# Fitting a minibinder to glyceraldehyde-3-phosphate dehydrogenase

How does a small helical protein grip a surface where greasy side chains lie among charges and exposed backbone? It has to cover the hydrophobic parts without stranding polar groups that water would otherwise satisfy. That is the problem posed by this site on glyceraldehyde-3-phosphate dehydrogenase (NADP(+)) (phosphorylating). All structures and outcomes here are computed predictions, untested by experiment.

Target: MKETMVMTLLTSNASCTTNCLAPFVKVLDEEFGIVKGTMTTTHSYTGDQRLLDASHRDLRRARAAALNIVPTSTGAAKAVSLVLPQLKGKLNGIALRVPTPNVSVVDLVINVAKKGLSAEDVNGAFRKEAEGKLKGILAVCDVPLVSVDFRCSDVSCTIDSSLTMVMGDDMVKVVAWYDNEWGYSQRVVDLAHLVASKWPGTDAVGSGDPLEDFCKSNPGEEECKVYEA

Starting binder, 84 residues: QRHYSPEQREFILFLGLMNILAEILDYTDDEDEEISEENYQQIMEILEILLKNSDNPALRAAAKEFKKDRILKNFAGIIRVLAQ

Here is the predicted structure of the unmutated complex.
């Protein structure tokens, strides 16, 4: 099986957090209109981060992950704020790396344009998307669980409905869990499948001739099959 | 899974681009930062699929600008169009 370039580069912690954050921020913005906000991800440590002991100029990242709570910047909040023009300079966030081996949680606090919301209105928007466009990507959990209970979750994020808050007229807090390894890996597999099935040469793979040189329009070598075939 | 709707497929591709953007932003926030050849190839694998399945003039214009000048600002511009 030929490895795509996409599969080799989607292993960063920022990518895991973005896979969680992007779906539910997009829902919130479309439904309620995000005005500004801040995000904190309480993020498990990973072997990659401890193995990234390279010379960080950030002295905090040099510290042992198993013993410390380590605040770091994160590209996820920056990525979201860069692509939502109304949020340029108005959405930011950090990661708190904690001595937990897996599963992370995002705490997002925003101001929204739509007024008169209840927590049920916010959760309802997520349920609608979880049964529609984001089925298999975003889920809603109504049971009071903790991090270990979300291990091996296939979705990119799970809204913790009991922690959703609406304060005053326009402040919303949303909390979402993600298995930063398993859930992320599922999205990478989904992405690789979509890329392979749409690669110009892959239309020749399923032509019923496995010796049909593969996907003439592909510069790569061989290997013109759908990953689930 | 192969049974995603067209809208879900587009969203997964969009997430792929967001992931690449977030990775780059861990290293730099300079809008004029040049996209590495590796990241460019990853972006184009995804972007070409989106272009074949969309008749969005804004997406096509943003993609043209990015192909002309491979900097972070122009990559983010593509994603911004998709987020609308």
């Amino acid at each position: 099986m030929k490895e795509t370039m996409v599969m080799t580069l989607l292993t960063s912690n920022a990518s895991c957090t973005t896979n969680c954050l992007a779906p539910f921020v997009k829902v919130l913005d479309e439904e309620f209109g995000i005005v500004k906000g801040t995000m904190t991800t309480t993020h498990s440590y990973t072997g990659d981060q401890r193995l990234l002991d390279a010379s960080h100029r950030d002295l905090r990242r040099a510290r042992a992950a198993a013993l410390n709570i380590v605040p770091t910047s994160t590209g996820a909040a920056k990525a979201v704020s860069l692509v939502l023009p109304q949020l340029k300079g108005k959405l930011n966030g950090i990661a708190l790396r904690v001595p937990t081996p897996n599963v992370s949680v995002v705490d997002l606090v925003i101001n929204v344009a739509k007024k008169g919301l209840s927590a049920e209105d916010v959760n309802g928007a997520f349920r609608k998307e979880a049964e529609g466009k984001l089925k298999g990507i975003l889920a809603v959990c109504d049971v009071p669980l903790v991090s270990v209970d979300f291990r091996c979750s296939d979705v990119s994020c799970t809204i913790d409905s009991s922690l959703t808050m609406v304060m005053g007229d326009d402040m919303v807090k949303v909390v979402a869990w993600y298995d930063n390894e398993w859930g992320y890996s599922q999205r990478v597999v989904d992405l690789a499948h979509l890329v392979a099935s749409k690669w110009p040469g892959t239309d020749a793979v399923g032509s019923g001739d496995p010796l049909e040189d593969f996907c003439k329009s592909n510069p790569g070598e061989e290997e013109c099959k759908v990953y689930e075939a | 899974q192969r049974h995603y709707s067209p809208e879900q497929r587009e969203f997964i591709l969009f997430l792929g681009l967001m992931n690449i953007l977030a990775e780059i932003l861990d290293y730099t926030d300079d809008e004029d930062e040049e996209i590495s050849e590796e990241n460019y190839q990853q972006i184009m694998e995804i972007l070409e699929i989106l272009l074949k399945n969309s008749d969005n003039p804004a997406l096509r214009a943003a993609a043209k600008e990015f192909k002309k000048d491979r900097i972070l600002k122009n990559f983010a511009g593509i994603i911004r169009v998709l987020a609308q």

Each design mutates the binder's running best, initially this sequence, and is compared with it.

1. What does G16M/A22G do to the first helix? Binder Gly16 only grazes target Leu191, while binder Ala22 rests on target Ala14. Predicted binding is greatly improved, making this the running best. Met16 reaches target Tyr184, Arg187, Val188 and Leu191, and Gly22 lies lightly against target Ser15, Thr18, Gly75 and Ala79. Methionine probably fills empty space while glycine allows a close approach, though their contributions cannot be separated.

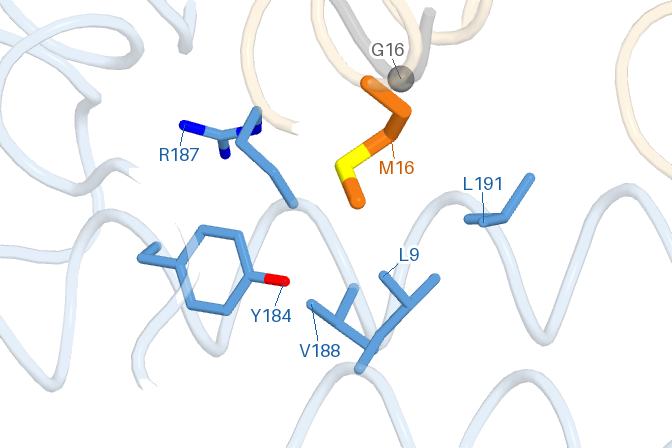
G16M beside target Tyr184, Arg187, Val188 and Leu191, with the old side chain gray, the new one orange and target residues blue. Throughout, dashed lines are the polar contacts of just the one model drawn; only those that persist from model to model count as bonds in the text.

2. How does Q1L/M18F/R80M fare? Binder Gln1 brushes target His193 and Leu211, Met18 nestles among target Thr18, Ala22, Ala79, Val80 and Val83, and Arg80 hydrogen-bonds to target Leu82's backbone. The mutations are predicted to diminish binding sharply. Leu1 finds no stable partner, Met80 loses the hydrogen bond, and Phe18 keeps methionine's neighbors. A rigid ring may suit that hollow less than a flexible chain.

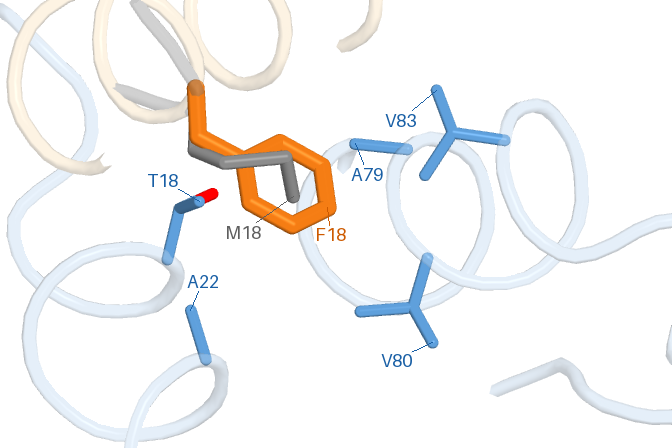
M18F among target Thr18, Ala22, Ala79, Val80 and Val83.

3. What about E7N/F11L/I49E? Binder Glu7 skims target Lys133, Phe11 covers target Pro23, Leu134 and Ile137, and Ile49 meets target Val195. Predicted binding is severely reduced. The binder cannot be placed reliably, so there are no new contacts to interpret. Putting a charge beside hydrophobic Val195 is one possible cause.

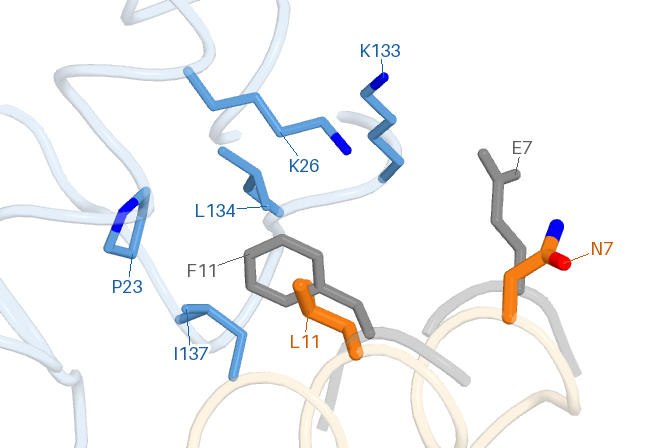
F11L and E7N near target Pro23, Lys133, Leu134 and Ile137.

4. Do the two valines of Q1V/E38V matter? Binder Gln1 has only glancing contact with target His193 and Leu211, and Glu38 leans on target Thr8. Predicted binding is essentially unchanged, and the running best stays. Val1 settles against His193 and Val38 still touches Thr8, suggesting that these positions contribute little either way.

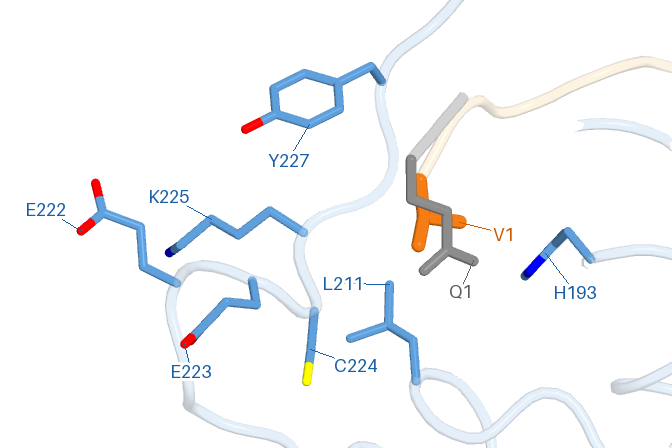
Q1V near target His193 and Leu211.

5. What follows from R2H/F14W/E45F? Binder Arg2 bonds to target Asp154 and the Gly136 backbone, but sits near the like charge of target Arg187. Binder Phe14 touches target Lys26, and Glu45 touches target Met5. This design is expected to enhance affinity and becomes the running best. Phe45 spreads across target Lys2, Met5, Leu191, Val195 and Val205, Trp14 adds target Ala22, and His2 merely brushes target His193. The added hydrophobic burial plausibly outweighs the lost polar bonds.

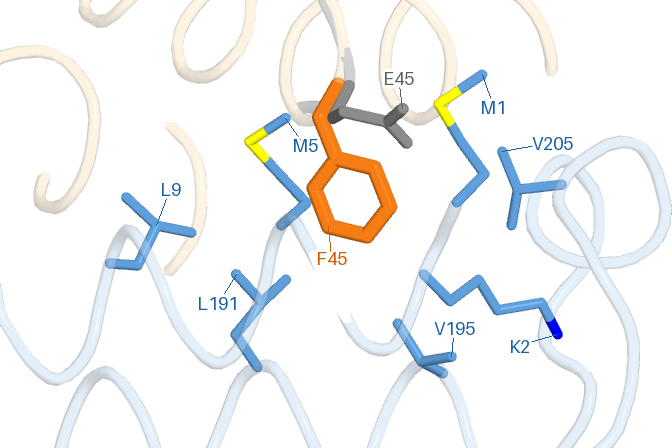
E45F with target Lys2, Met5, Leu191, Val195 and Val205.

6. How does the interface respond to N19F/K52E? Binder Asn19 hydrogen-bonds to the target's own Asn19 and, backbone to backbone, to target Ser15. Binder Lys52 lies against target Gly201. Predicted binding is reduced. Phe19 touches target Ala14, Asn19 and Tyr184 without those hydrogen bonds, and Glu52 has no lasting contact. The ring likely covers polar groups that it cannot satisfy.

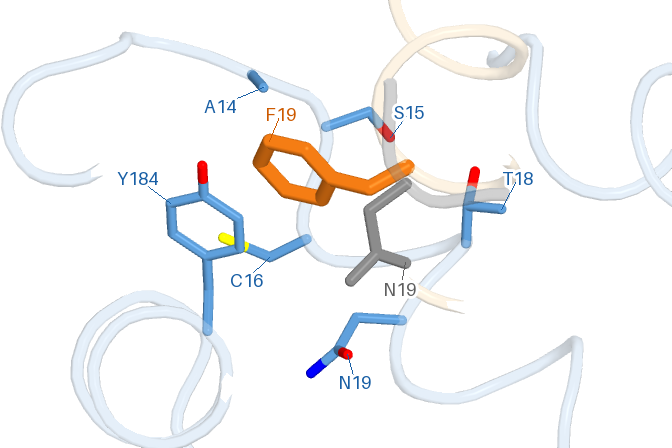
N19F beside target Ala14, Ser15, Asn19 and Tyr184.

7. Where does F11W/G22Y/D26N lead? Binder Phe11 contacts target Pro23, Lys133, Leu134 and Ile137, Gly22 sits lightly by target Ser15 and Gly75, and Asp26 hydrogen-bonds to Gly75's backbone. Expected affinity falls steeply. Trp11 adds target Lys26, Tyr22 presses on Ser15 and Gly75, and Asn26 lets go of the target. Crowding at binder position 22 and the lost hydrogen bond could both contribute.

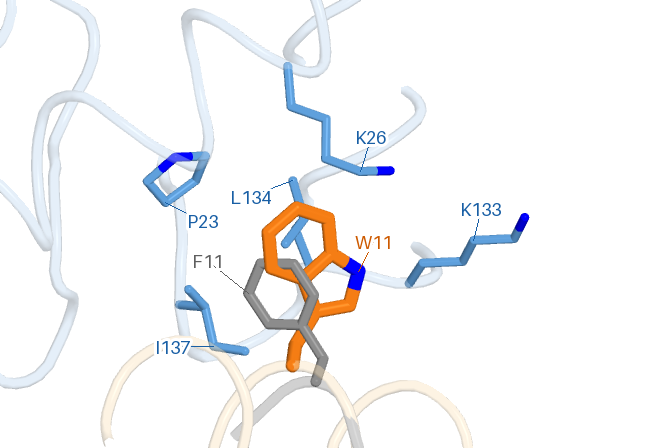
F11W among target Pro23, Lys26, Lys133, Leu134 and Ile137.

8. What happens with L15F/K52F/R80K? Binder Leu15 touches target Asn19, Pro23 and Arg187, Lys52 touches target Gly201, and Arg80 bonds to target Leu82's backbone. A large reduction in binding is predicted. Phe52 adds target Pro200, while Lys80 loses the bond. Phe15 shifts onto target Ala22, Pro23, Leu134 and Ile137, as binder Phe11 loses Pro23 and Ile137. The two rings appear to compete for one patch.

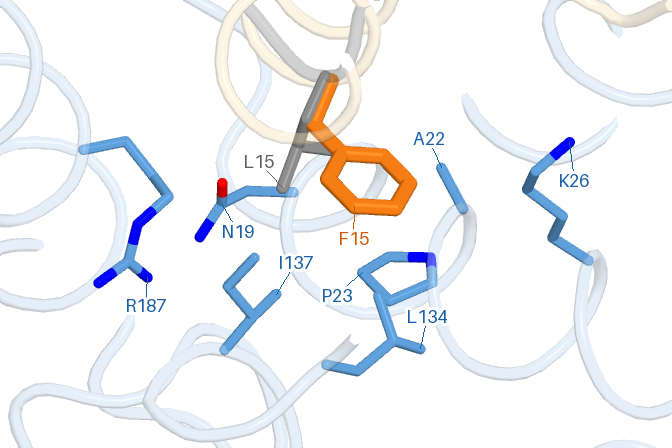
L15F near target Ala22, Pro23, Leu134 and Ile137.

9. What is the effect of Y4H/L25F/R80E? Binder Tyr4 hydrogen-bonds to target Asp190, Leu25 lies across target Gly75, Lys78, Ala79 and Leu82, and Arg80 bonds to Leu82's backbone. Predicted binding is about the same, so nothing is carried forward. His4 and Glu80 stay in contact without their hydrogen bonds, and Phe25 keeps every neighbor except Lys78. Losing Arg80's bond thus seems insufficient to explain designs 2 and 8.

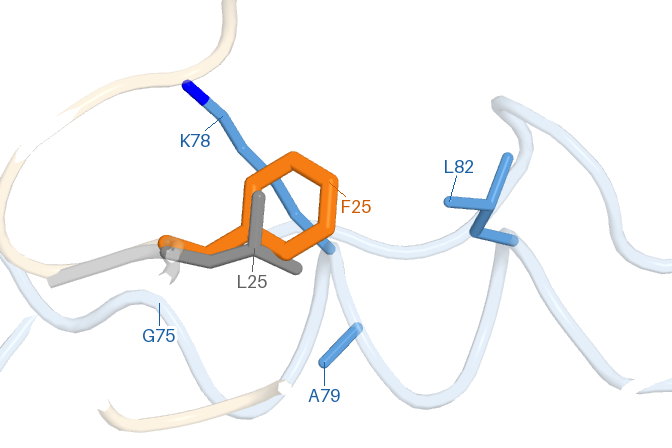
L25F against target Gly75, Lys78, Ala79 and Leu82.

10. Does F11V/K52L shift the balance? Binder Phe11 spans target Pro23, Lys133, Leu134 and Ile137, with Lys52 beside target Gly201. Expected affinity holds roughly steady, and the running best stands. Val11 retains Leu134 and Ile137, while Leu52 moves to target Trp199. A smaller hydrophobic residue may suffice at binder position 11, unless Leu52 is compensating.

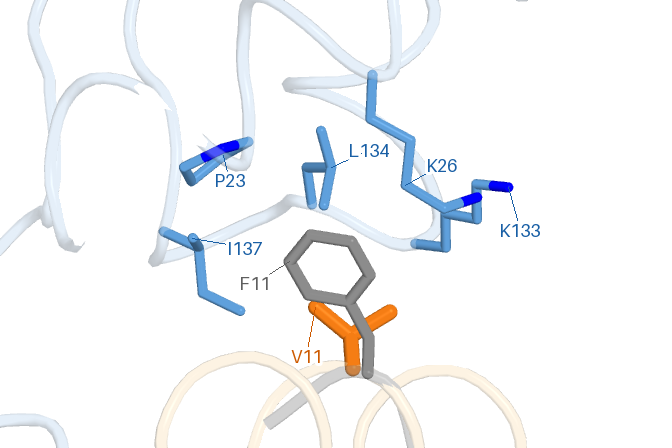
F11V with target Pro23, Lys133, Leu134 and Ile137.

11. What comes of R9S/Q42K/I79L? Binder Arg9 rests on target Leu194 and Trp199, Gln42 on target Met5, Thr8 and Leu9, and Ile79 on target Val83. The set is predicted to boost binding and becomes the running best. Ser9 and Leu79 keep the same partners. Lys42 retains Leu9 and hydrogen-bonds to target Ser12, and binder Trp14 now reaches Val83. Lysine may help by laying its carbon chain on leucine while its tip finds a polar partner.

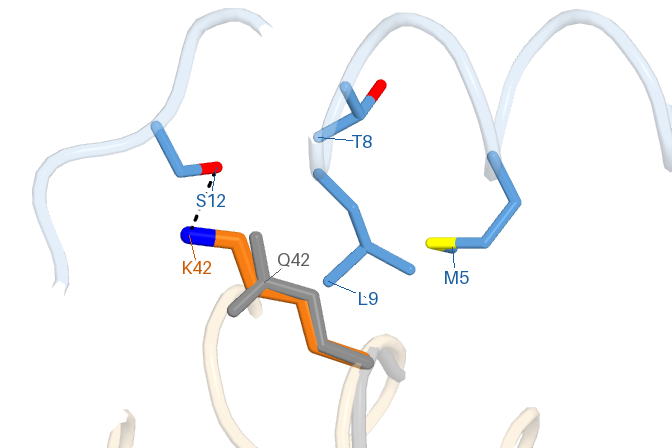
Q42K near target Met5, Thr8, Leu9 and Ser12.

12. How do the alanines of P6A/G22A/F45A perform? Binder Pro6 grazes target Trp199, Gly22 skims target Thr18 and Gly75, and Phe45 covers target Lys2, Met5, Val6 and Leu191. They are expected to reduce affinity. Ala6 and Ala22 touch those neighbors more firmly, but Ala45 keeps only Met5, and binder Asn19 loses its backbone bond to target Ser15. Both the vacated space and the methyl added at position 22 are plausible costs.

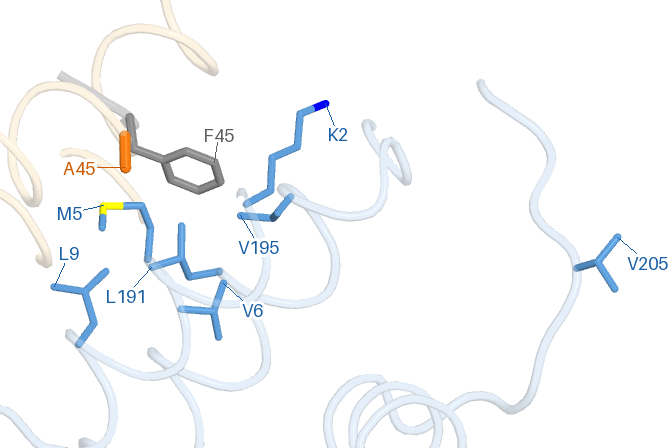
F45A with target Lys2, Met5, Val6 and Leu191.

13. And G22F/E37L/Q41L? Binder Gly22 lies lightly against target Ser15, Thr18, Gly75 and Ala79, Glu37 has no regular partner, and Gln41 brushes target Met5. Predicted binding is much reduced. Leu37 gains target Phe214 and Glu223, and Leu41 gains target Pro210 and Leu211. Phe22 pushes against target Ser15, Thr18, Gly75 and Ala76, while binder Asn19 loses its hydrogen bonds. The ring probably props the helix away from the target.

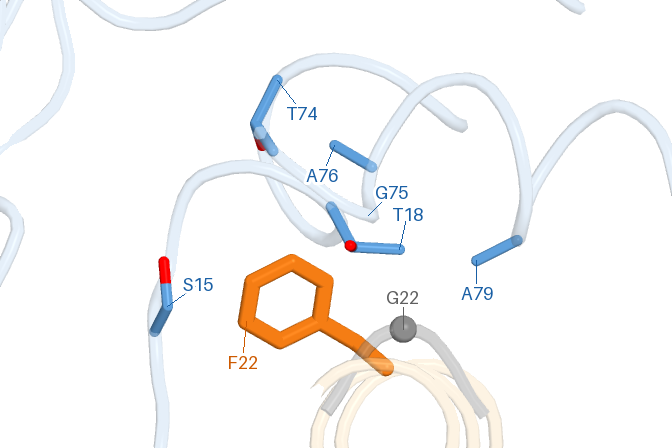
G22F beside target Ser15, Thr18, Gly75 and Ala76.

14. What does F11Q/L15M/E23Y bring? Binder Phe11 contacts target Pro23, Leu134 and Ile137, Leu15 contacts target Asn19 and Pro23, and Glu23 contacts target Asn13 and Ala14. The mutations are predicted to diminish binding. Met15 adds Ile137 and Tyr23 hydrogen-bonds to Asn13, while Gln11 keeps Leu134 and Ile137. Since valine keeps that same pair in design 10, glutamine's polarity may matter more than the lost ring.

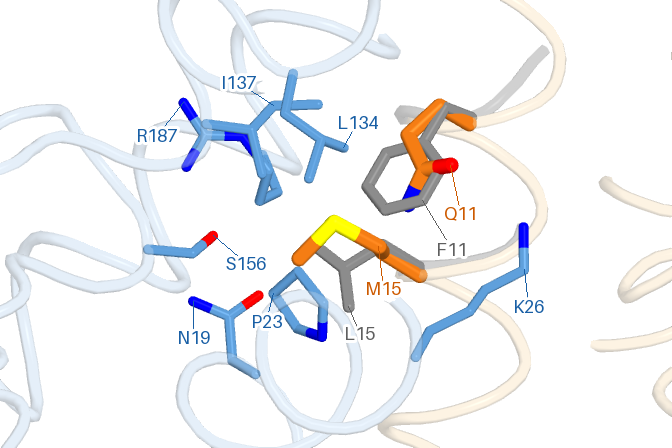
L15M and F11Q near target Asn19, Pro23, Leu134 and Ile137.

15. How does S9L/G22Y turn out? Binder Ser9 touches target Leu194 and Trp199, and Gly22 skims target Ser15, Thr18, Gly75 and Ala79. Predicted binding is strongly reduced. Leu9 keeps serine's partners, while Tyr22 meets target Ser15, Thr18, Gly75 and Ala76, and binder Asn19 again loses its backbone bond to Ser15. Every design that enlarges Gly22 has lower predicted affinity, suggesting a tight fit, although each carries other mutations too.

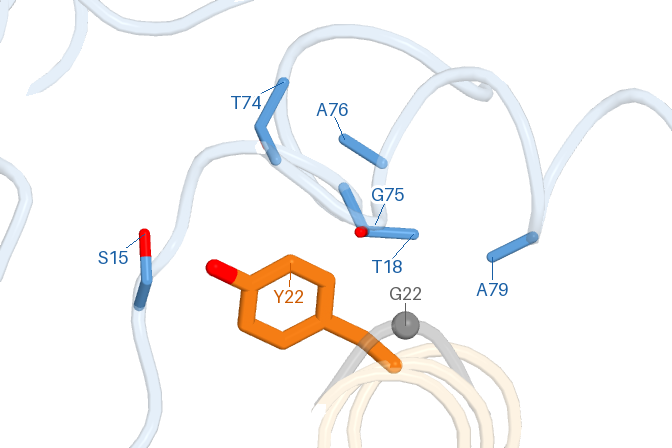
G22Y beside target Ser15, Thr18, Gly75 and Ala76.

The best overall is design 11, which combines G16M/A22G, R2H/F14W/E45F and R9S/Q42K/I79L. Its interface is modelled with confidence, and its predicted binding is greatly improved over the start.

Final binder: QHHYSPEQSEFILWLMLMNILGEILDYTDDEDEEISEENYQKIMFILEILLKNSDNPALRAAAKEFKKDRILKNFAGILRVLAQ

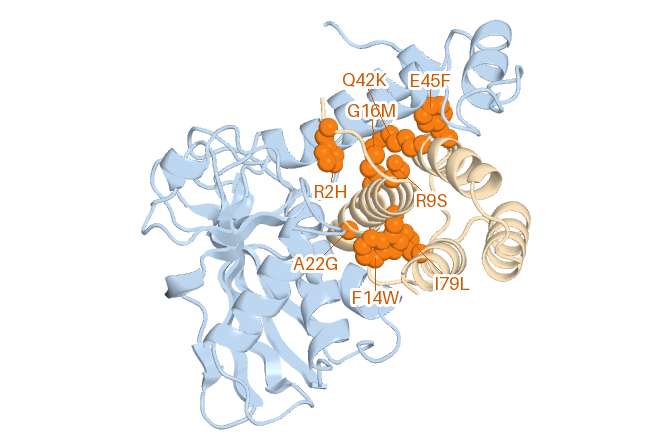
The final complex, with the target pale blue, the binder pale orange and side chains that differ from the start as orange spheres.

So what does this target want? The predictions favor a first helix that lies close and presents well-fitted hydrophobic side chains: Met16 toward target Val188 and Leu191, Met18 toward target Ala79, Val80 and Val83, Trp14 toward target Ala22 and Lys26, and Phe11 beside Leu15 over the patch around target Pro23. On the second helix, they favor a large hydrophobic residue such as Phe45 over target Met5 and Leu191.

Polar target groups appear to need polar partners: binder Asn19 for target Asn19, Asp26 for the target Gly75 backbone, and Lys42 for target Ser12. The predictions also favor glycine at binder position 22. They argue against rings at binder positions 15, 18, 19 and 22, a polar residue at 11 and a charge at 49, though these patterns all come from mutations made in combination.